Q: The target is a Bacillales nucleotidyltransferase substrate binding protein of the HI0074 family: MEALTIKQQHFLRQYKDWLDQVVEALALVVQFYRDGHEEQGDGLLSETIAGFERFGEENMTMRIIFGQEEERAQEWEQFQQHIYIGQDIPSLTDPIEKIAYITKETLPAFQRWRTIVEATLSET

The starting binder is a nanobody: QVQLVESGGALVQPGGSLRLSCAASGFISSIRVLRWYRQAPGKEREWVAGIFVIGDSTSYEDSVEGRFTISRDDARNTVYLQMNSLKPEDTAVYYCAAALKLPSGGTEDYWGQGTQVTVSS

Structure prediction before any mutation:
């Protein structure tokens, strides 16, 4: 893997810092649902997920960092499936269903992806 | 329109197993999530398990996790609930439900008519 440029390293640190905030936001979403504040939980989740639109396949920096090797590209694609799932969670009927998906599927997937991003930063 | 038809409900002894099926027909390309719910006599309907069409991501209510498995057969447009280690408290009418994304941007839920599962010694 080629060394990242200074600009790419700066991008990746900002992306990692944002992922940290996202993981905290998902915990708040779950708390909103548990406290009976479903509308607030749906709103925070939707805003959090929408923030990933700018980091999709069209983002050249993301493609350079994560899209060049087959294993890394597969990990990124698997993470993006959870972005698509997250877009649909607010439309589920029952807050218990939403909590189960976030705690058992979404949060673990974002935490795994954050670990991959941290490892990528350490390689620079 | 989406139609959902459940089948496979039966009388079974405690500790037994049963597989429910839910066949989807109609405008199924908009289905995003398939779920099983159940309603015991005198109780509110409760969510049991769900599966997202993308990625086959599954989740379960705590009391059934490890005993029940939801799965899909894409070719048959069918979702299954494999129920193992059945207990009397699993006795209920089981409903299949689908969440669809409408062209207008909203969502709509469709429900089957239910299938009776009775666990009795």
């Amino acid at each position: 893997m080629e060394a990242l440029t200074i600009k790419q390293q700066h991008f990746l640190r900002q992306y990692k810092d944002w992922l940290d905030q996202v993981v905290e936001a998902l915990a708040l979403v779950v708390q909103f649902y548990r406290d009976g504040h479903e509308e607030q939980g749906d709103g925070l989740l939707s805003e959090t997920i929408a923030g990933f639109e700018r980091f999709g396949e069209e983002n050249m920096t993301m493609r350079i960092i994560f899209g060049q090797e087959e294993e890394r590209a597969q990990e990124w694609e698997q993470f993006q499936q959870h972005i698509y799932i997250g877009q649909d969670i607010p439309s589920l009927t029952d807050p218990i269903e939403k909590i189960a998906y976030i705690t058992k599927e979404t949060l673990p997937a974002f935490q795994r992806w954050r670990t991959i991003v941290e490892a990528t930063l350490s390689e620079t | 329109q989406v139609q959902l038809v459940e089948s496979g409900g039966a009388l079974v002894q405690p500790g037994g197993s049963l597989r429910l099926s839910c066949a989807a027909s109609g405008f199924i390309s908009s289905i995003r999530v398939l779920r099983w719910y159940r309603q015991a006599p005198g109780k509110e309907r409760e969510w049991v398990a769900g599966i997202f069409v993308i990625g086959d991501s599954t989740s379960y209510e705590d009391s059934v996790e490890g005993r029940f498995t939801i799965s899909r057969d894409d070719a048959r447009n069918t979702v299954y609930l494999q129920m193992n280690s059945l207990k009397p408290e699993d006795t209920a009418v089981y409903y299949c439900a689908a969440a669809l994304k409408l062209p207008s941007g909203g969502t709509e839920d469709y429900w089957g008519q239910g299938t009776q599962v009775t666990v009795s010694s």

How does it sit?

A: Every structure here is a computed model, and every outcome a prediction rather than a measurement. Numbering is sequential along each chain, not by an antibody scheme.

The binder's three CDR loops and some framework cover a mostly helical patch. CDR2 lies over target Ile85, Ala100 and Tyr101, CDR1 reaches Asp88 and Glu97, and CDR3 meets the target loop around Thr93.

Q: Binder Phe52 rests against target Ile85, Asp88, Leu92 and Tyr101. Tell me what Phe52Tyr does to affinity.

A: It raises predicted affinity and becomes the running best. The ring loses Leu92, but its new hydroxyl hydrogen-bonds to Asp88, which may explain the gain, although other contacts also shift.

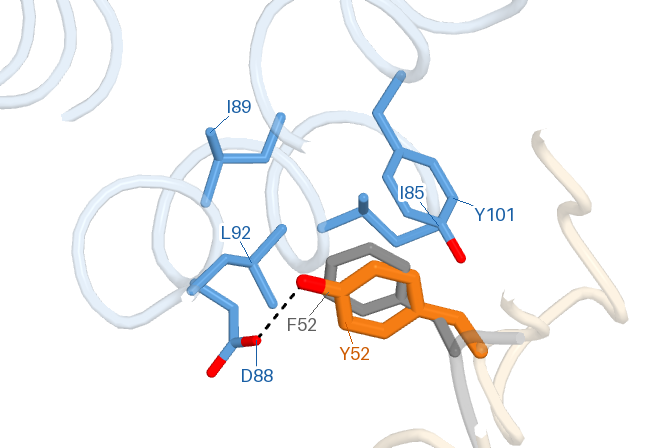
Phe52Tyr, with the old side chain gray, the new one orange, and target residues including Ile85, Asp88 and Tyr101 blue. The close-ups each come from a single predicted structure, whose polar contacts are dashed; the description keeps to bonds found in a majority of the models.

Q: Binder Arg32 forms a salt bridge with target Asp88. Is Arg32Tyr expected to enhance or reduce affinity?

A: To reduce it sharply. No reliable pose emerges, so the cause is uncertain, but a rigid ring may not fit where flexible arginine does.

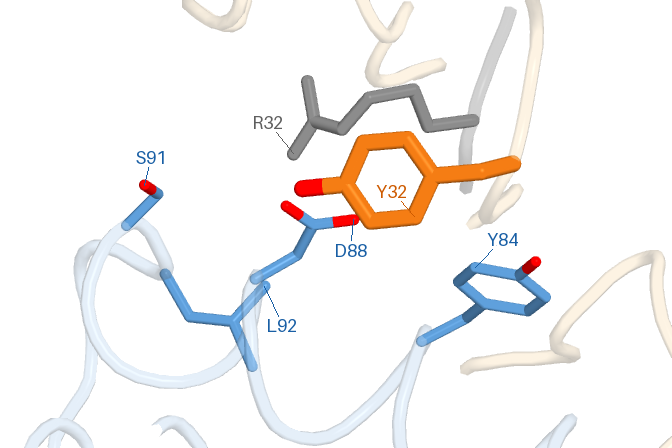
Arg32Tyr beside target Tyr84, Asp88 and Ser91.

Q: Binder Ser57 hydrogen-bonds to target Glu105. What's the verdict on Ser57Asn?

A: Indifferent: no real predicted change, so serine stays. Asparagine trades the bond for contact with target Ile85, perhaps an even exchange.

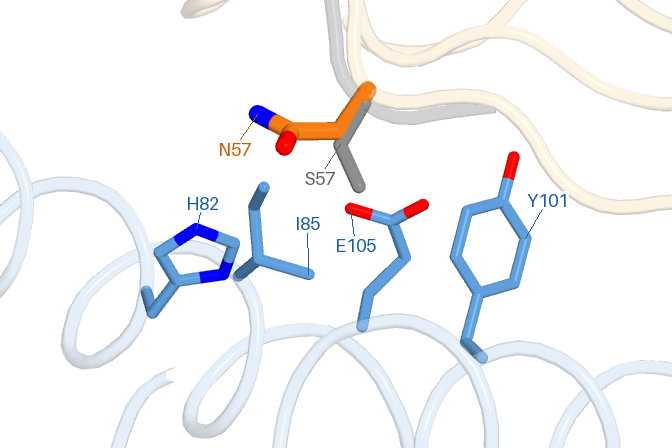
Ser57Asn beside target His82, Ile85 and Glu105.

Q: Binder Tyr52 contacts target Ile85, Asp88 and Tyr101, while Gly55 grazes target Gln81. How should Tyr52Asn+Gly55Ala compare with the running best?

A: Binding is likely much impaired, and the placement is uncertain. Asparagine gives up aromatic surface and alanine restricts the backbone; either could be responsible.

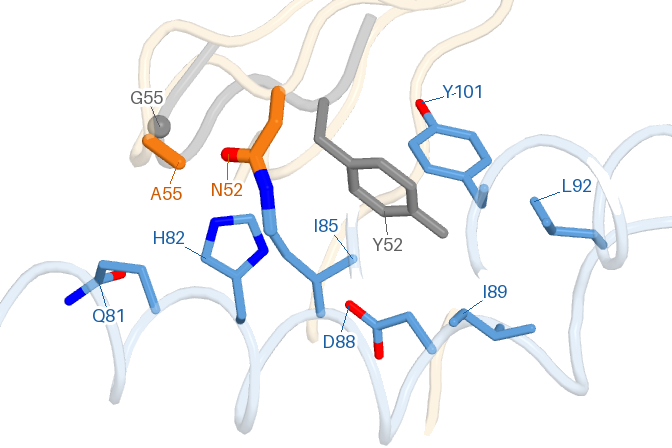
Tyr52Asn+Gly55Ala beside target Gln81, Ile85, Asp88 and Tyr101.

Q: Back at binder Arg32, paired with target Asp88, does Arg32His improve binding, or is it a liability?

A: It's a severe predicted liability, with no dependable pose. As with tyrosine, a ring may be the wrong shape here.

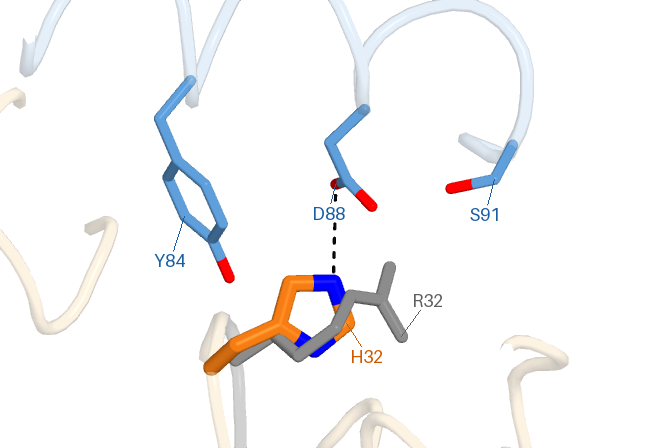
Arg32His beside target Tyr84, Asp88 and Ser91.

Q: Binder Arg35 hydrogen-bonds to target Thr93 and forms a salt bridge with Glu97. What does Arg35Trp do to affinity?

A: It greatly lowers predicted affinity, leaving no convincing complex. Bulky, neutral tryptophan presumably cannot replace the charge pairing.

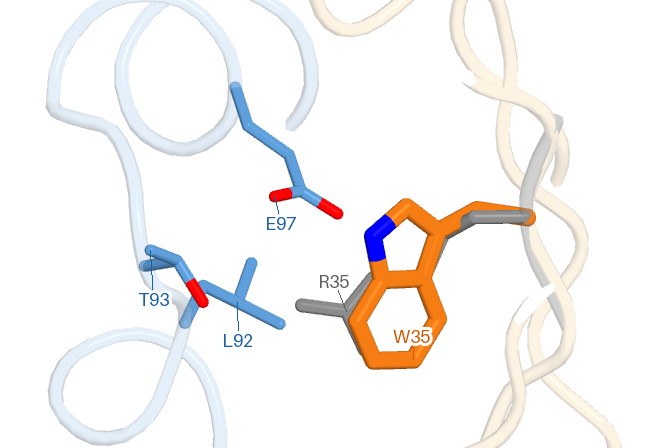
Arg35Trp laid onto the earlier design's pose, beside target Leu92, Thr93 and Glu97.

Q: Binder Ser59 touches target Ala100 and Tyr101, hydrogen-bonding to the Ala100 backbone. Is Ser59Val affinity-enhancing or affinity-reducing?

A: It's expected to be enhancing, and joins Phe52Tyr in the running best. Valine gives up the bond, keeps both neighbors and reaches target Glu105. Its methyl groups probably suit the nonpolar surface of alanine and the tyrosine ring. Binder Tyr37 and the Tyr60 backbone also gain hydrogen bonds to target Glu97 and Lys104, respectively.

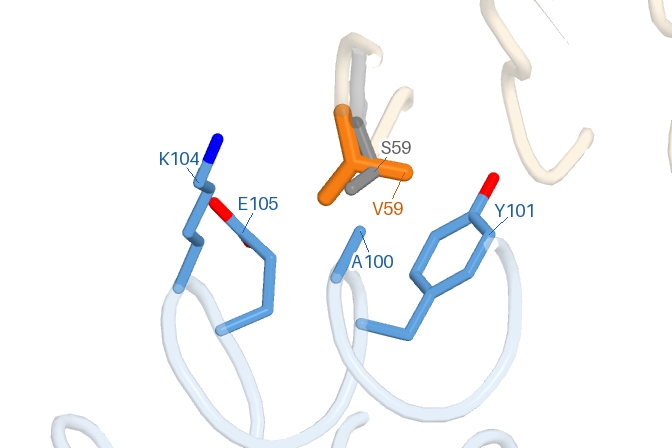
Ser59Val beside target Ala100, Tyr101 and Glu105.

Q: What's the verdict on Arg35His, again replacing the partner of target Thr93 and Glu97?

A: Unfavorable: much weaker predicted binding, without a trustworthy pose. Histidine is shorter and mostly neutral, so both replacements suggest that arginine's reach and charge matter.

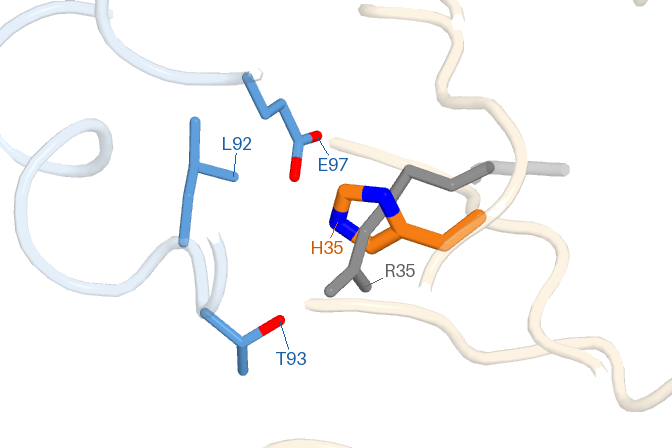
Arg35His beside target Leu92, Thr93 and Glu97.

Q: Tyr52Phe removes the binder hydroxyl that bonds to target Asp88. What's expected relative to the running best?

A: Binding is likely greatly impaired. Phenylalanine keeps the packing and regains target Leu92, and binder Lys101 picks up a salt bridge to Asp88. These gains apparently cannot make up for the hydroxyl.

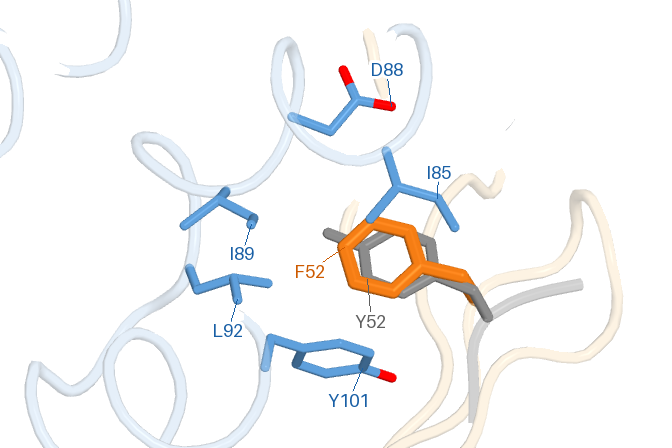
Tyr52Phe beside target Ile85, Asp88, Leu92 and Tyr101.

Q: Binder Ile51 hydrogen-bonds through its backbone to target Tyr101. Is Ile51Trp an improvement or a liability?

A: A major predicted liability, with no settled pose. A backbone contact doesn't explain that; perhaps the large ring disturbs the nanobody's own packing.

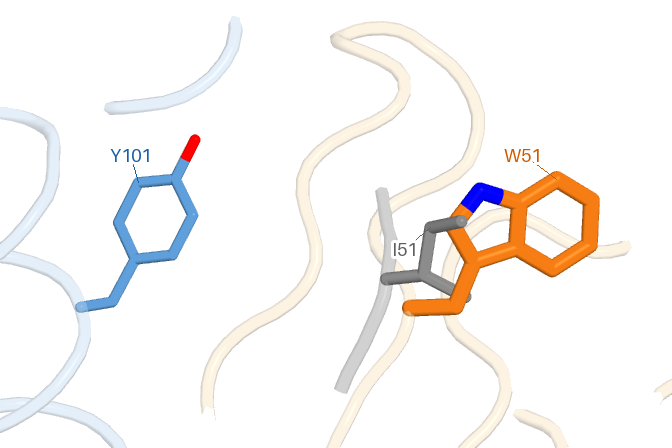
Ile51Trp beside target Tyr101.

Q: Binder Arg32 now bonds to target Ser91 as well as Asp88, and binder Ser57 to target Glu105. Tell me what Arg32Ile+Ser57Ile does to affinity.

A: It raises predicted affinity, and both mutations enter the running best. Ile32 lies against Asp88 without a salt bridge, and Ile57 against target His82 and Glu105. Binder Tyr52 gains target Ile89 and Val59 gains target Lys104, while backbone bonds to target Tyr101 disappear. Broader packing may outweigh the lost polar bonds, but neither mutation can be credited alone.

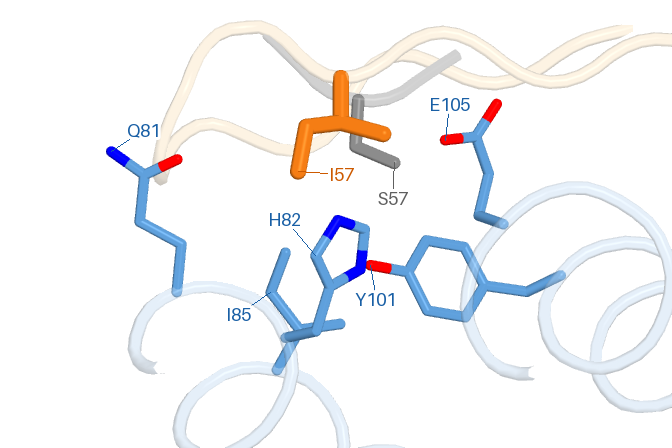
Ser57Ile beside target His82, Ile85 and Glu105.

Q: Binder Ile54 touches target Gln81 and Ile85, and Val59 touches target Ala100, Tyr101 and Lys104. Should Ile54Val+Val59Ala enhance or reduce affinity?

A: It's expected to reduce it greatly. Val54 loses Ile85 and Ala59 loses Lys104. Both smaller side chains plausibly loosen the packing, though this variant cannot separate their effects.

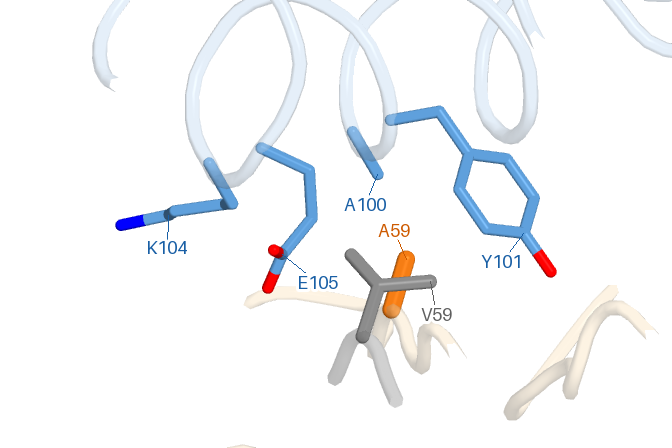
Val59Ala, from the paired variant, beside target Ala100, Tyr101 and Lys104.

Q: What's the verdict on Val59Ala alone, trimming that valine over target Ala100, Tyr101 and Lys104?

A: Unfavorable: far weaker predicted binding. Ala59 again loses Lys104, and binder Ile54 loses target Ile85 despite being unchanged. Shrinking position 59 is thus enough for a large loss, possibly because valine helps seat the whole loop.

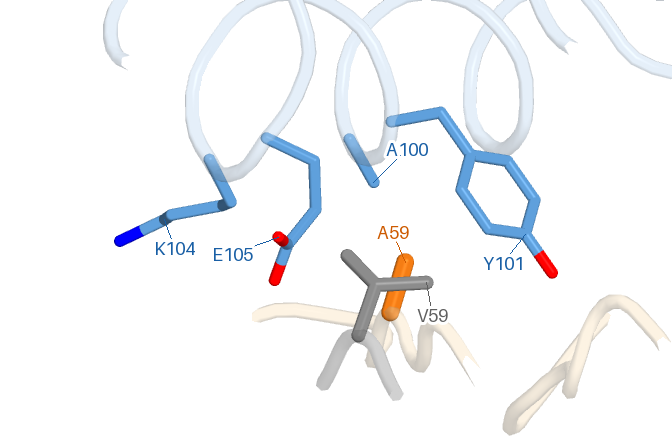
Val59Ala beside target Ala100, Tyr101 and Lys104.

Q: Val59Ser returns serine to that same patch. How should it compare with the running best?

A: Binding is likely impaired. Serine only brushes target Tyr101, and binder Tyr52 loses target Ile89, again suggesting looser packing. The contacts don't explain why serine costs less than alanine.

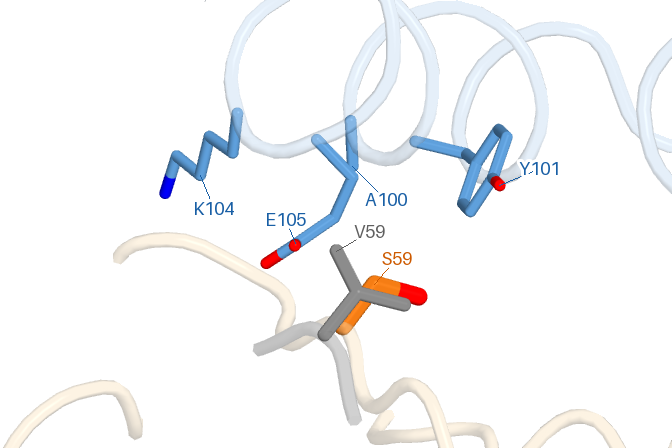
Val59Ser beside target Ala100, Tyr101 and Lys104.

Q: Binder Lys101, in CDR3, forms a salt bridge with target Asp88 in the running best. Does Lys101Leu help, or is it a liability?

A: It's a serious predicted liability. The nanobody adopts a different pose, with Leu101 against target Glu24. With Arg32 gone, lysine may be an important positive partner for Asp88.

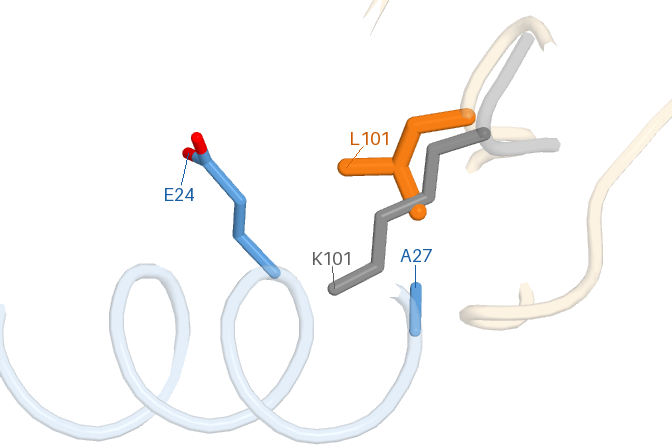
Lys101Leu, with the old binder laid onto the new pose, beside target Glu24 and Ala27.

Q: Binder Ile57 meets target His82 and Glu105, and Val59 covers target Ala100, Tyr101 and Lys104. What does Ile57Gln+Val59Gln do to affinity?

A: It lowers predicted affinity steeply, and no credible pose remains. Flexible, polar glutamines may be poor substitutes for compact hydrophobic groups, though their separate effects are unknown.

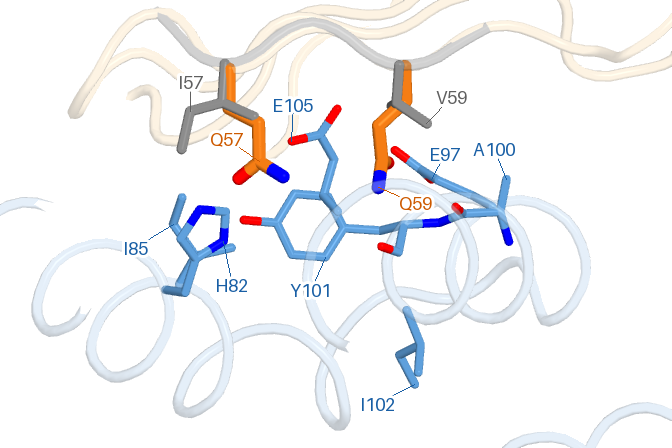
Ile57Gln+Val59Gln laid onto the earlier design's pose, beside target His82, Ala100, Tyr101 and Glu105.

Q: Which variant is best overall?

A: Arg32Ile+Phe52Tyr+Ser57Ile+Ser59Val, which has a confidently modeled interface and is predicted to bind far better than the start: QVQLVESGGALVQPGGSLRLSCAASGFISSIIVLRWYRQAPGKEREWVAGIYVIGDITVYEDSVEGRFTISRDDARNTVYLQMNSLKPEDTAVYYCAAALKLPSGGTEDYWGQGTQVTVSS

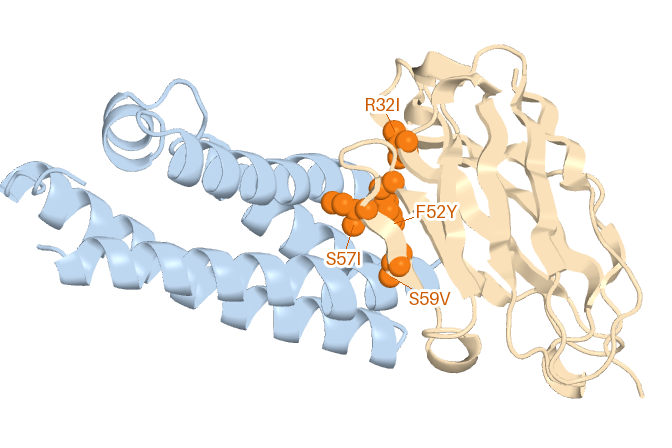
The final complex, target pale blue and binder pale orange, with side chains that differ from the start as orange spheres.

Q: What does this target want from a binder?

A: The predictions favor CDR2 packing against the helical surface, with branched hydrophobic side chains at binder positions 54, 57 and 59; the evidence is clearest for Val59. They prefer tyrosine to phenylalanine at 52, although its hydrogen bond to target Asp88 is absent from the final model. Position 32 accepts isoleucine, at least alongside Ile57.

Around that packing, they favor complementary charges: binder Arg35 for target Glu97, and binder Lys101 for target Asp88. Framework Asp62 and Glu65 pair with target Lys104, though no variant tests them. They disfavor aromatic rings at binder 32 and 35, tryptophan at 51, small or polar residues at 59, and loss of the positive charge at 35 or 101.